Student: Which surface of the target does the binder cover?

Tutor: The site combines a loop bearing hydrophobic side chains, a helix lined with aspartates, and a stretch much later in the chain. The target is a DUF4259 domain-containing protein from Streptosporangiales. Structures and outcomes alike come from computer modelling of the interface, not from measurement.

Student: The target sequence is: MTRTQVDGRSVMGTWGPGPFQSDYAADFVDEVDAASLEAQVELVSSTLHEMARSTGRIPDGAEGVAAAALVAGQCPGGESYATDEGAPKRPLPSFPTELRAVAAAAMTRALDRDSGMGDGWVEAGEAAAWRAEVERIRTLLLQADGAKPHR

The starting design, a 65-residue minibinder, is: SEEKEKEKLRNRVERRWKLLGKTGIEELKKKIESMSVEELEKLSVELLEEIIKNPELGKKLRPAP

This is the structural model for those sequences.
């Protein structure tokens, strides 16, 4: 008889490298769907700021990747993140455009080796696909942020 | 609140039901509406264990990194 781990962290699963393909990400999206309009922006913003400011290992980083994907969903080229399976079921308010840079910084943190987020994948191909997905989100955010005229 | 916890657990149960490819999602939604927190937690864990034991699904579902 084998009793696989179903307590603590083992009850939270991942079924793919995409931004909405984990229980952590899905729970975050459900929380966003349940929140008032004002709270939706605060929830996404606070999640991204916390991740962007973090150092070292990021134990629950999947929530931050989901949050960044929601911001990228409002950027040119990222529209599928707003309609993908697992995305929020309700329309979201427009996020402050300043959040794009914060989300990109959070994605840079995810890509840093000391975050540990790239280390947990069983298959090497999934780790590479996860990295490519995070890089795509970061690129969309930076491109949208850079499209604004700035000095 | 207890109602927010139940809603979270119902969503998790529905998600796992769909991952397993089971039919009858509308019947499931009706059944779980009256369940307690404990019943929902038990069901959600049972569905996860079923996913893990499925040879095709178990290759896709892993502990969160």

The first candidate mutates this binder with L48E/L61I. What happens?

Tutor: The pair is predicted to be neutral. It puts a negative charge in the binder's third helix and swaps a leucine for its isomer in the tail, the loop that ends the chain. Neither version has a well-defined position on the target, so there are no contacts to compare. The starting design stays.

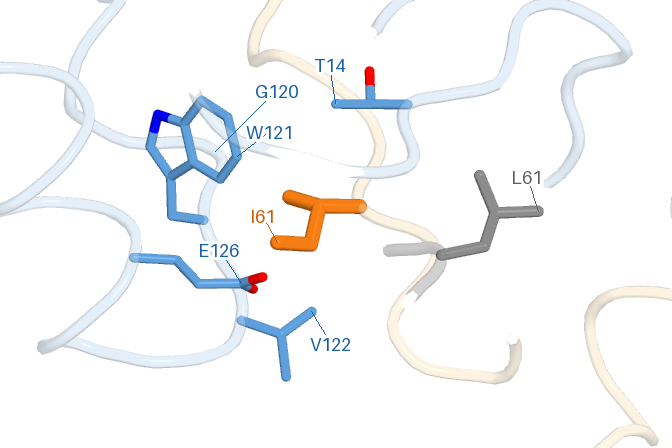
L61I is shown with the binders superimposed near target Thr14, Trp121 and Glu126, with the old side chain gray, the new one orange and target residues blue. Dashes in these pictures mark polar contacts in a single prediction; the text counts only contacts that most of the models share.

Student: What about L48Q/E49F, both in the third helix?

Tutor: Predicted affinity is about the same. Binder Gln48 rests against target Val11, while the new Phe49 finds no lasting partner. That contact brings no evident advantage, and neither mutation is kept.

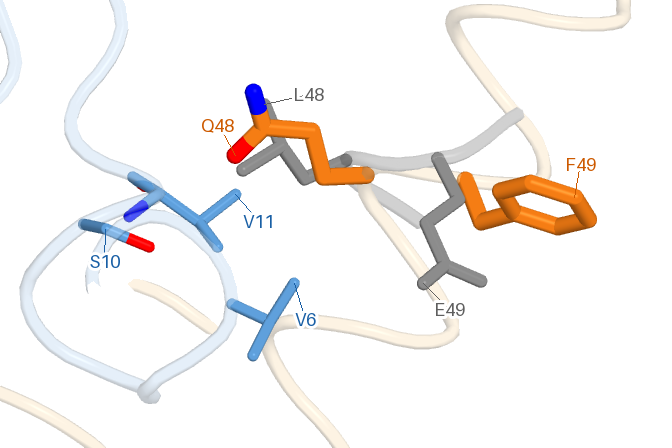
L48Q/E49F is shown with target Val6, Ser10 and Val11.

Student: And K60L, in the tail?

Tutor: The modelled interaction is essentially unchanged. A charged lysine becomes a hydrophobic leucine, but the binder's placement is uncertain with either, so we keep the start.

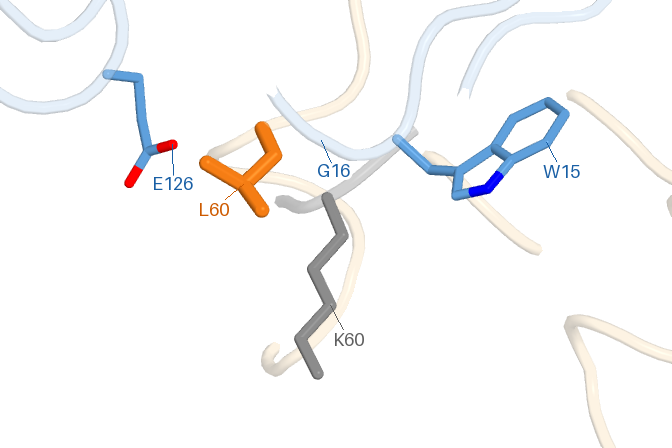
K60L appears beside target Trp15, Gly16 and Glu126.

Student: How does K8I, in the first helix, fare?

Tutor: It is predicted to bind worse and is dropped. Losing a positive charge might be unhelpful against an acidic surface, but neither design docks clearly enough for contacts to support that inference.

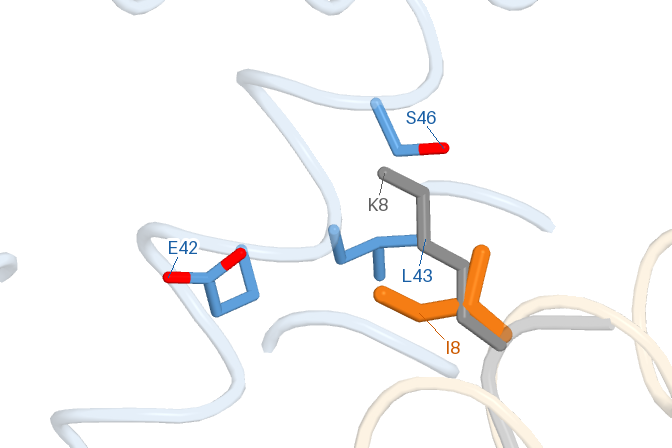
K8I is shown with the binders superimposed near target Glu42, Leu43 and Ser46.

Student: What does P65Q do at the tip of the tail?

Tutor: It leaves predicted affinity where it was. Exchanging a rigid proline for a flexible, polar glutamine still gives no dependable binding arrangement, and the binder keeps Pro65.

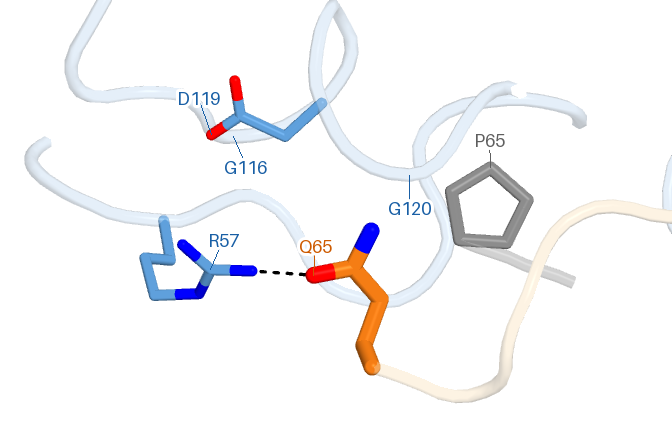
P65Q is shown with the binders superimposed near target Arg57, Asp119 and Gly120.

Student: Next is L19H, in the first helix.

Tutor: The modelled interaction gets stronger. The starting design has no settled position, whereas this candidate does, with binder His19 lying against target Trp15. Histidine offers a flat, polar ring, which may suit a tryptophan at an otherwise acidic site better than leucine's branched hydrocarbon does. This becomes the best design so far.

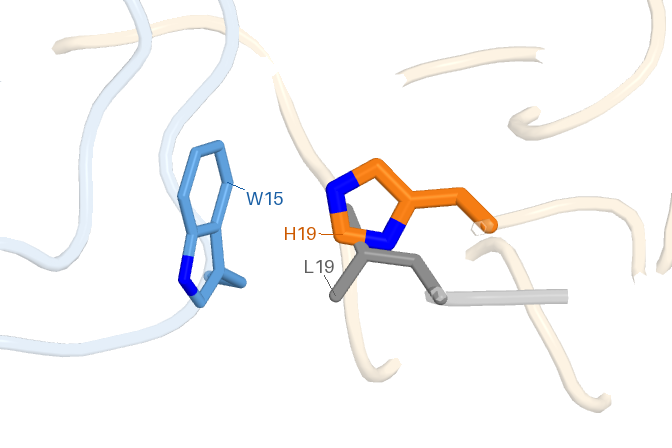
L19H is shown next to target Trp15.

Student: With His19 in the binder, what does K60L do?

Tutor: Here it is predicted to be deleterious. Binder Lys60 only grazes target Thr14 and Trp15, yet with leucine the docking becomes uncertain again. Such faint contacts do not explain the loss well. A mutation that is neutral in one background can evidently be costly in another, and L19H alone goes forward.

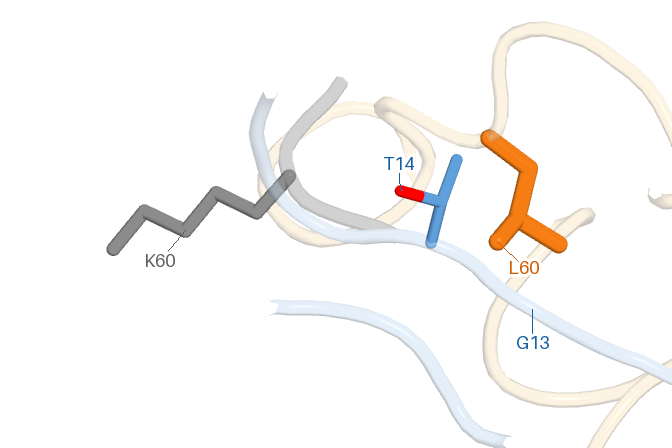
K60L is overlaid on the earlier complex near target Gly13 and Thr14.

Student: What about N11R/R16N/K60L/R62Y?

Tutor: Predicted affinity is far lower, and the candidate has no reliable placement. In the first helix of the best design so far, Asn11 touches target Asp30, while Arg16 forms a salt bridge with target Asp23 and a hydrogen bond to the backbone of target Val11. In the tail, binder Arg62 pairs backbone to backbone with target Thr14, leans on target Trp15 and forms a salt bridge with target Glu126.

Neither asparagine nor tyrosine can replace an arginine's charge, so the lost salt bridges are a plausible cause. The mutations come together, though, and none can take the blame alone. All are discarded.

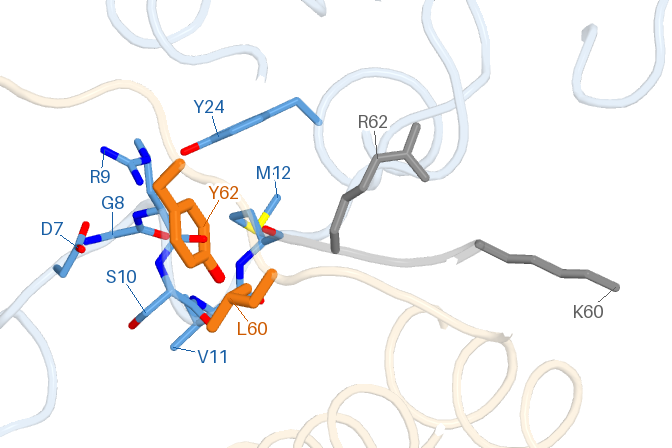
R62Y and K60L are overlaid on the earlier complex near target Val11, Met12 and Tyr24.

Student: How about R16K/S36T/E56D/L61M?

Tutor: That candidate is expected to be a much weaker binder and is also set aside. Every swap is chemically conservative, yet the defined docking disappears. Binder Ser36 and Glu56 are loop residues with no regular target partner, whereas binder Leu61 sits against target Trp15. At binder position 16, lysine keeps the charge but lacks arginine's broad guanidinium group, which may be needed to reach target Asp23 and the Val11 backbone together. That effect cannot be separated from the others here.

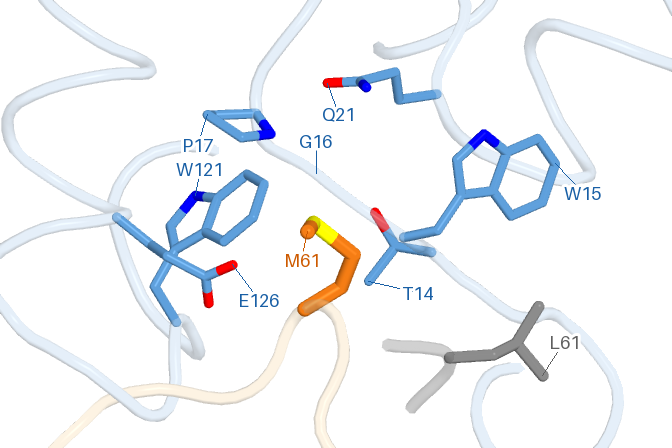
L61M is overlaid on the earlier complex near target Thr14, Trp15 and Trp121.

Student: What happens with L48F?

Tutor: It is predicted to bind better. Binder Leu48 contacts target Val11, and phenylalanine keeps that contact while reaching target Gly13, although binder Val45 loses touch with target Val11. Glycine leaves its backbone exposed, and a broad ring can plausibly cover it. The earlier candidates with polar glutamate or glutamine here show no gain, though they have a different background and other mutations. L48F joins L19H in the best design so far.

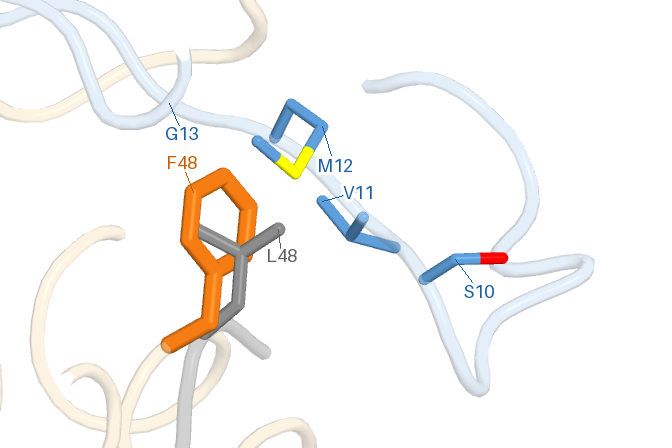
L48F is shown with target Ser10, Val11, Met12 and Gly13.

Student: And R15D/E49Q?

Tutor: The modelled interaction gets much weaker, and the binder no longer settles in a clear position. Its Arg15, in the first helix, lies against target Trp15 and Ala26 and forms salt bridges with target Asp23, Asp27 and Asp30. An aspartate there would face that cluster with a like charge. Repulsion is the likely explanation, although binder Glu49, which touches target Val6, changes too. Neither mutation is kept.

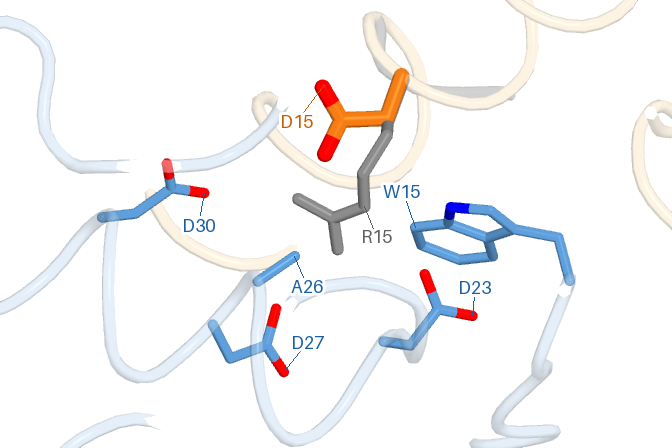
R15D is overlaid on the earlier complex with target Trp15, Asp23, Ala26, Asp27 and Asp30.

Student: What does K60L/L61F do to the binder?

Tutor: The pair is predicted to be beneficial. Binder Leu60 brushes target Thr14 and Trp15, as the lysine does, and also Gly16. Binder Phe61 keeps the old leucine's contacts with target Gly13 and Trp15 but not Thr14. Elsewhere, binder Val45 regains target Val11, binder Phe48 leaves target Gly13, and binder Arg62 stops nestling against target Thr14 and Trp15.

These mixed shifts do not explain the gain. Since K60L alone is neutral or deleterious in earlier predictions, its effect may depend on its neighbours, but L61F is never tested alone. Both are carried forward.

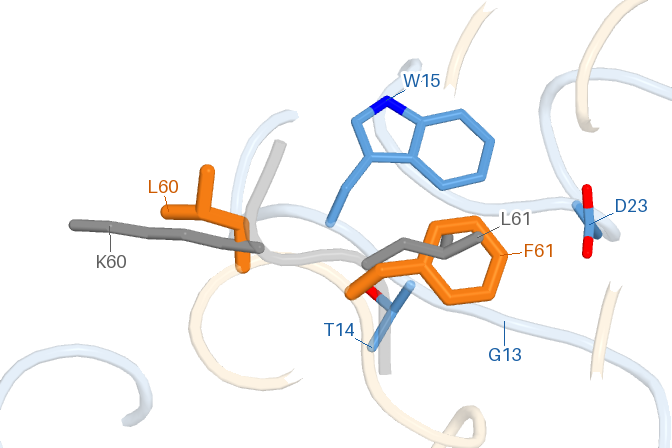
K60L/L61F is shown with target Gly13, Thr14, Trp15 and Asp23.

Student: How does E49G/R62N compare with that?

Tutor: It is predicted to bind far worse and is rejected. The mutated positions themselves look much the same: binder residue 49 has no persistent contact either way, and Asn62, like Arg62, keeps the backbone hydrogen bond to target Thr14 and touches target Val122. The visible loss is at binder Ala64, which gives up its backbone hydrogen bond to target Met12 and its packing with target Met12 and Tyr24. Perhaps arginine helps position the tail, or glycine loosens the third helix. This pair cannot tell us which.

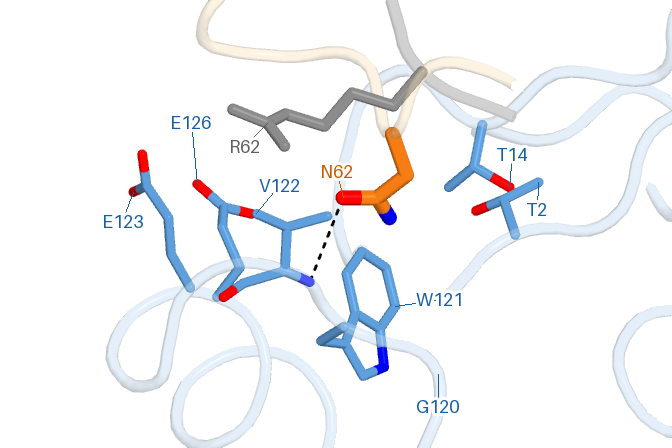
R62N is shown with target Thr14, Trp121, Val122, Glu123 and Glu126.

Student: What about R10K/N11K/L43F/I51G?

Tutor: Predicted affinity is higher. Of these binder positions only 11 meets the target, with lysine touching Asp30 as asparagine does. Its positive charge may suit that acidic neighbour, although no salt bridge appears. Position 10 in the first helix and positions 43 and 51 in the third have no stable target contact before or after.

The interface also rearranges. Binder Arg12, Phe48 and Arg62 gain packing with target Asp23, Gly13 and Thr14, respectively. Binder Phe61 leaves target Gly13 and Trp15, and binder Ala64 loses its packing with target Met12. No single mutation can be credited, and all four enter the best design so far.

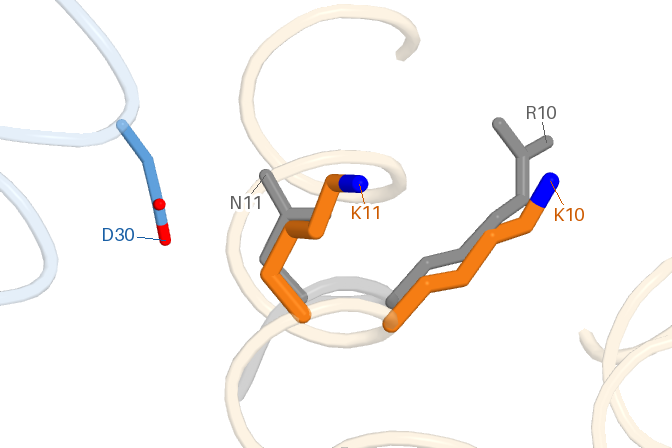
N11K and R10K are shown with target Asp30.

Student: What follows from L60Q?

Tutor: The candidate is expected to be a far weaker binder. Like leucine, binder Gln60 only skims target Thr14 and Trp15, and it adds a faint contact with target Glu123. Binder Lys59 even gains contact with target Trp15 and a salt bridge with target Glu85, while binder Phe61 returns to target Gly13. The contacts do not account for the drop, which shows that added contacts need not raise predicted affinity. The binder keeps Leu60.

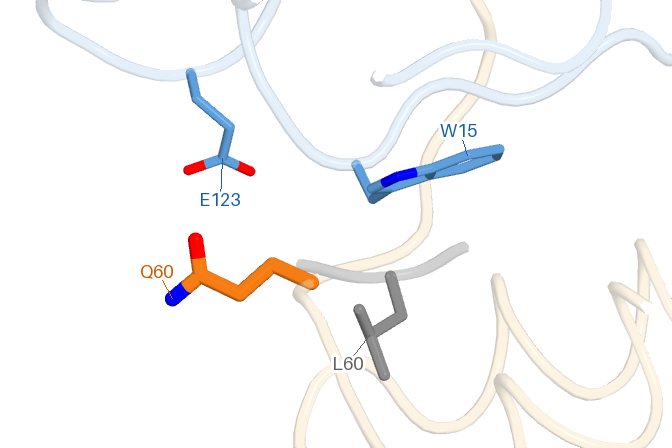
L60Q is shown beside target Trp15 and Glu123.

Student: And V37I, in the third helix?

Tutor: It is predicted to be neutral. Neither side chain engages the target consistently, so an extra carbon may matter little there. Binder Leu60 gains packing with target Trp15, and binder Ala64 with target Met12, without any computed benefit. The mutation is not adopted.

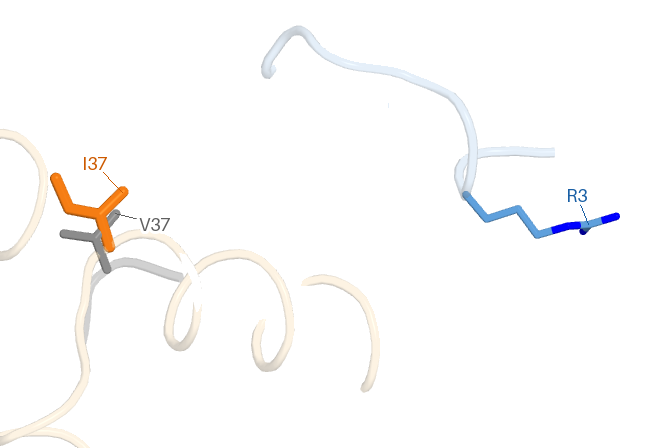
V37I is shown with target Arg3.

Student: Which design is best overall?

Tutor: It is the one carrying R10K/N11K/L19H/L43F/L48F/I51G/K60L/L61F. It is predicted to bind far better than the start, with a confidently modelled interface.

Its sequence is: SEEKEKEKLKKRVERRWKHLGKTGIEELKKKIESMSVEELEKFSVELFEEGIKNPELGKLFRPAP

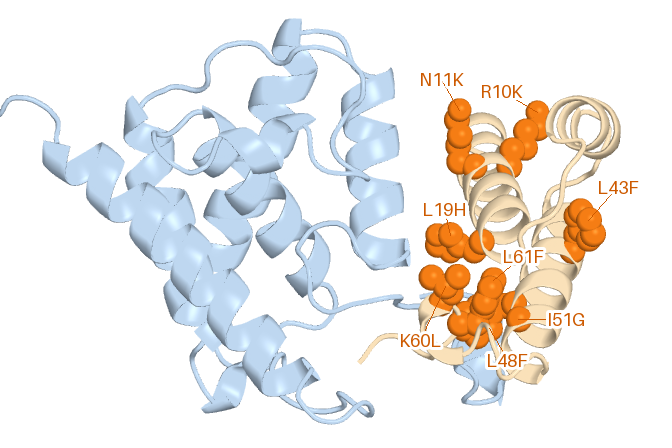
The whole final complex is shown with the target pale blue, the binder pale orange and the side chains that differ from the start as orange spheres.

Student: So what does this target want from a binder?

Tutor: The predictions favor a positively charged helix face against the target's aspartates. Binder Arg15 is central, forming salt bridges with target Asp23, Asp27 and Asp30. Binder Arg12 pairs with target Asp27, and binder Arg16 with target Asp23 and the Val11 backbone. Binder Lys8 and Lys11 lie against target Asp27 and Asp30, respectively.

Against the target's hydrophobic loop, they favor rings: binder His19 on target Trp15 and binder Phe48 on target Gly13, each supported by a single mutation. Binder Val45 adds a small hydrophobic contact with target Val11.

They also favor a tail that runs along that loop, with binder Arg62 and Ala64 making backbone hydrogen bonds to target Thr14 and Met12. The Arg62 side chain reaches target Glu126, and binder Pro65 rests against target Thr14, Gly120 and Trp121. Leucine at binder position 60 is favored alongside Phe61, for reasons the contacts leave unclear.

The predictions argue against glutamine at binder position 60 and against changes that lift the tail off the target's backbone. Above all, they favor keeping binder Arg15, Arg16 and Arg62. Each is replaced only in company with other mutations, but every such candidate is predicted to bind far worse.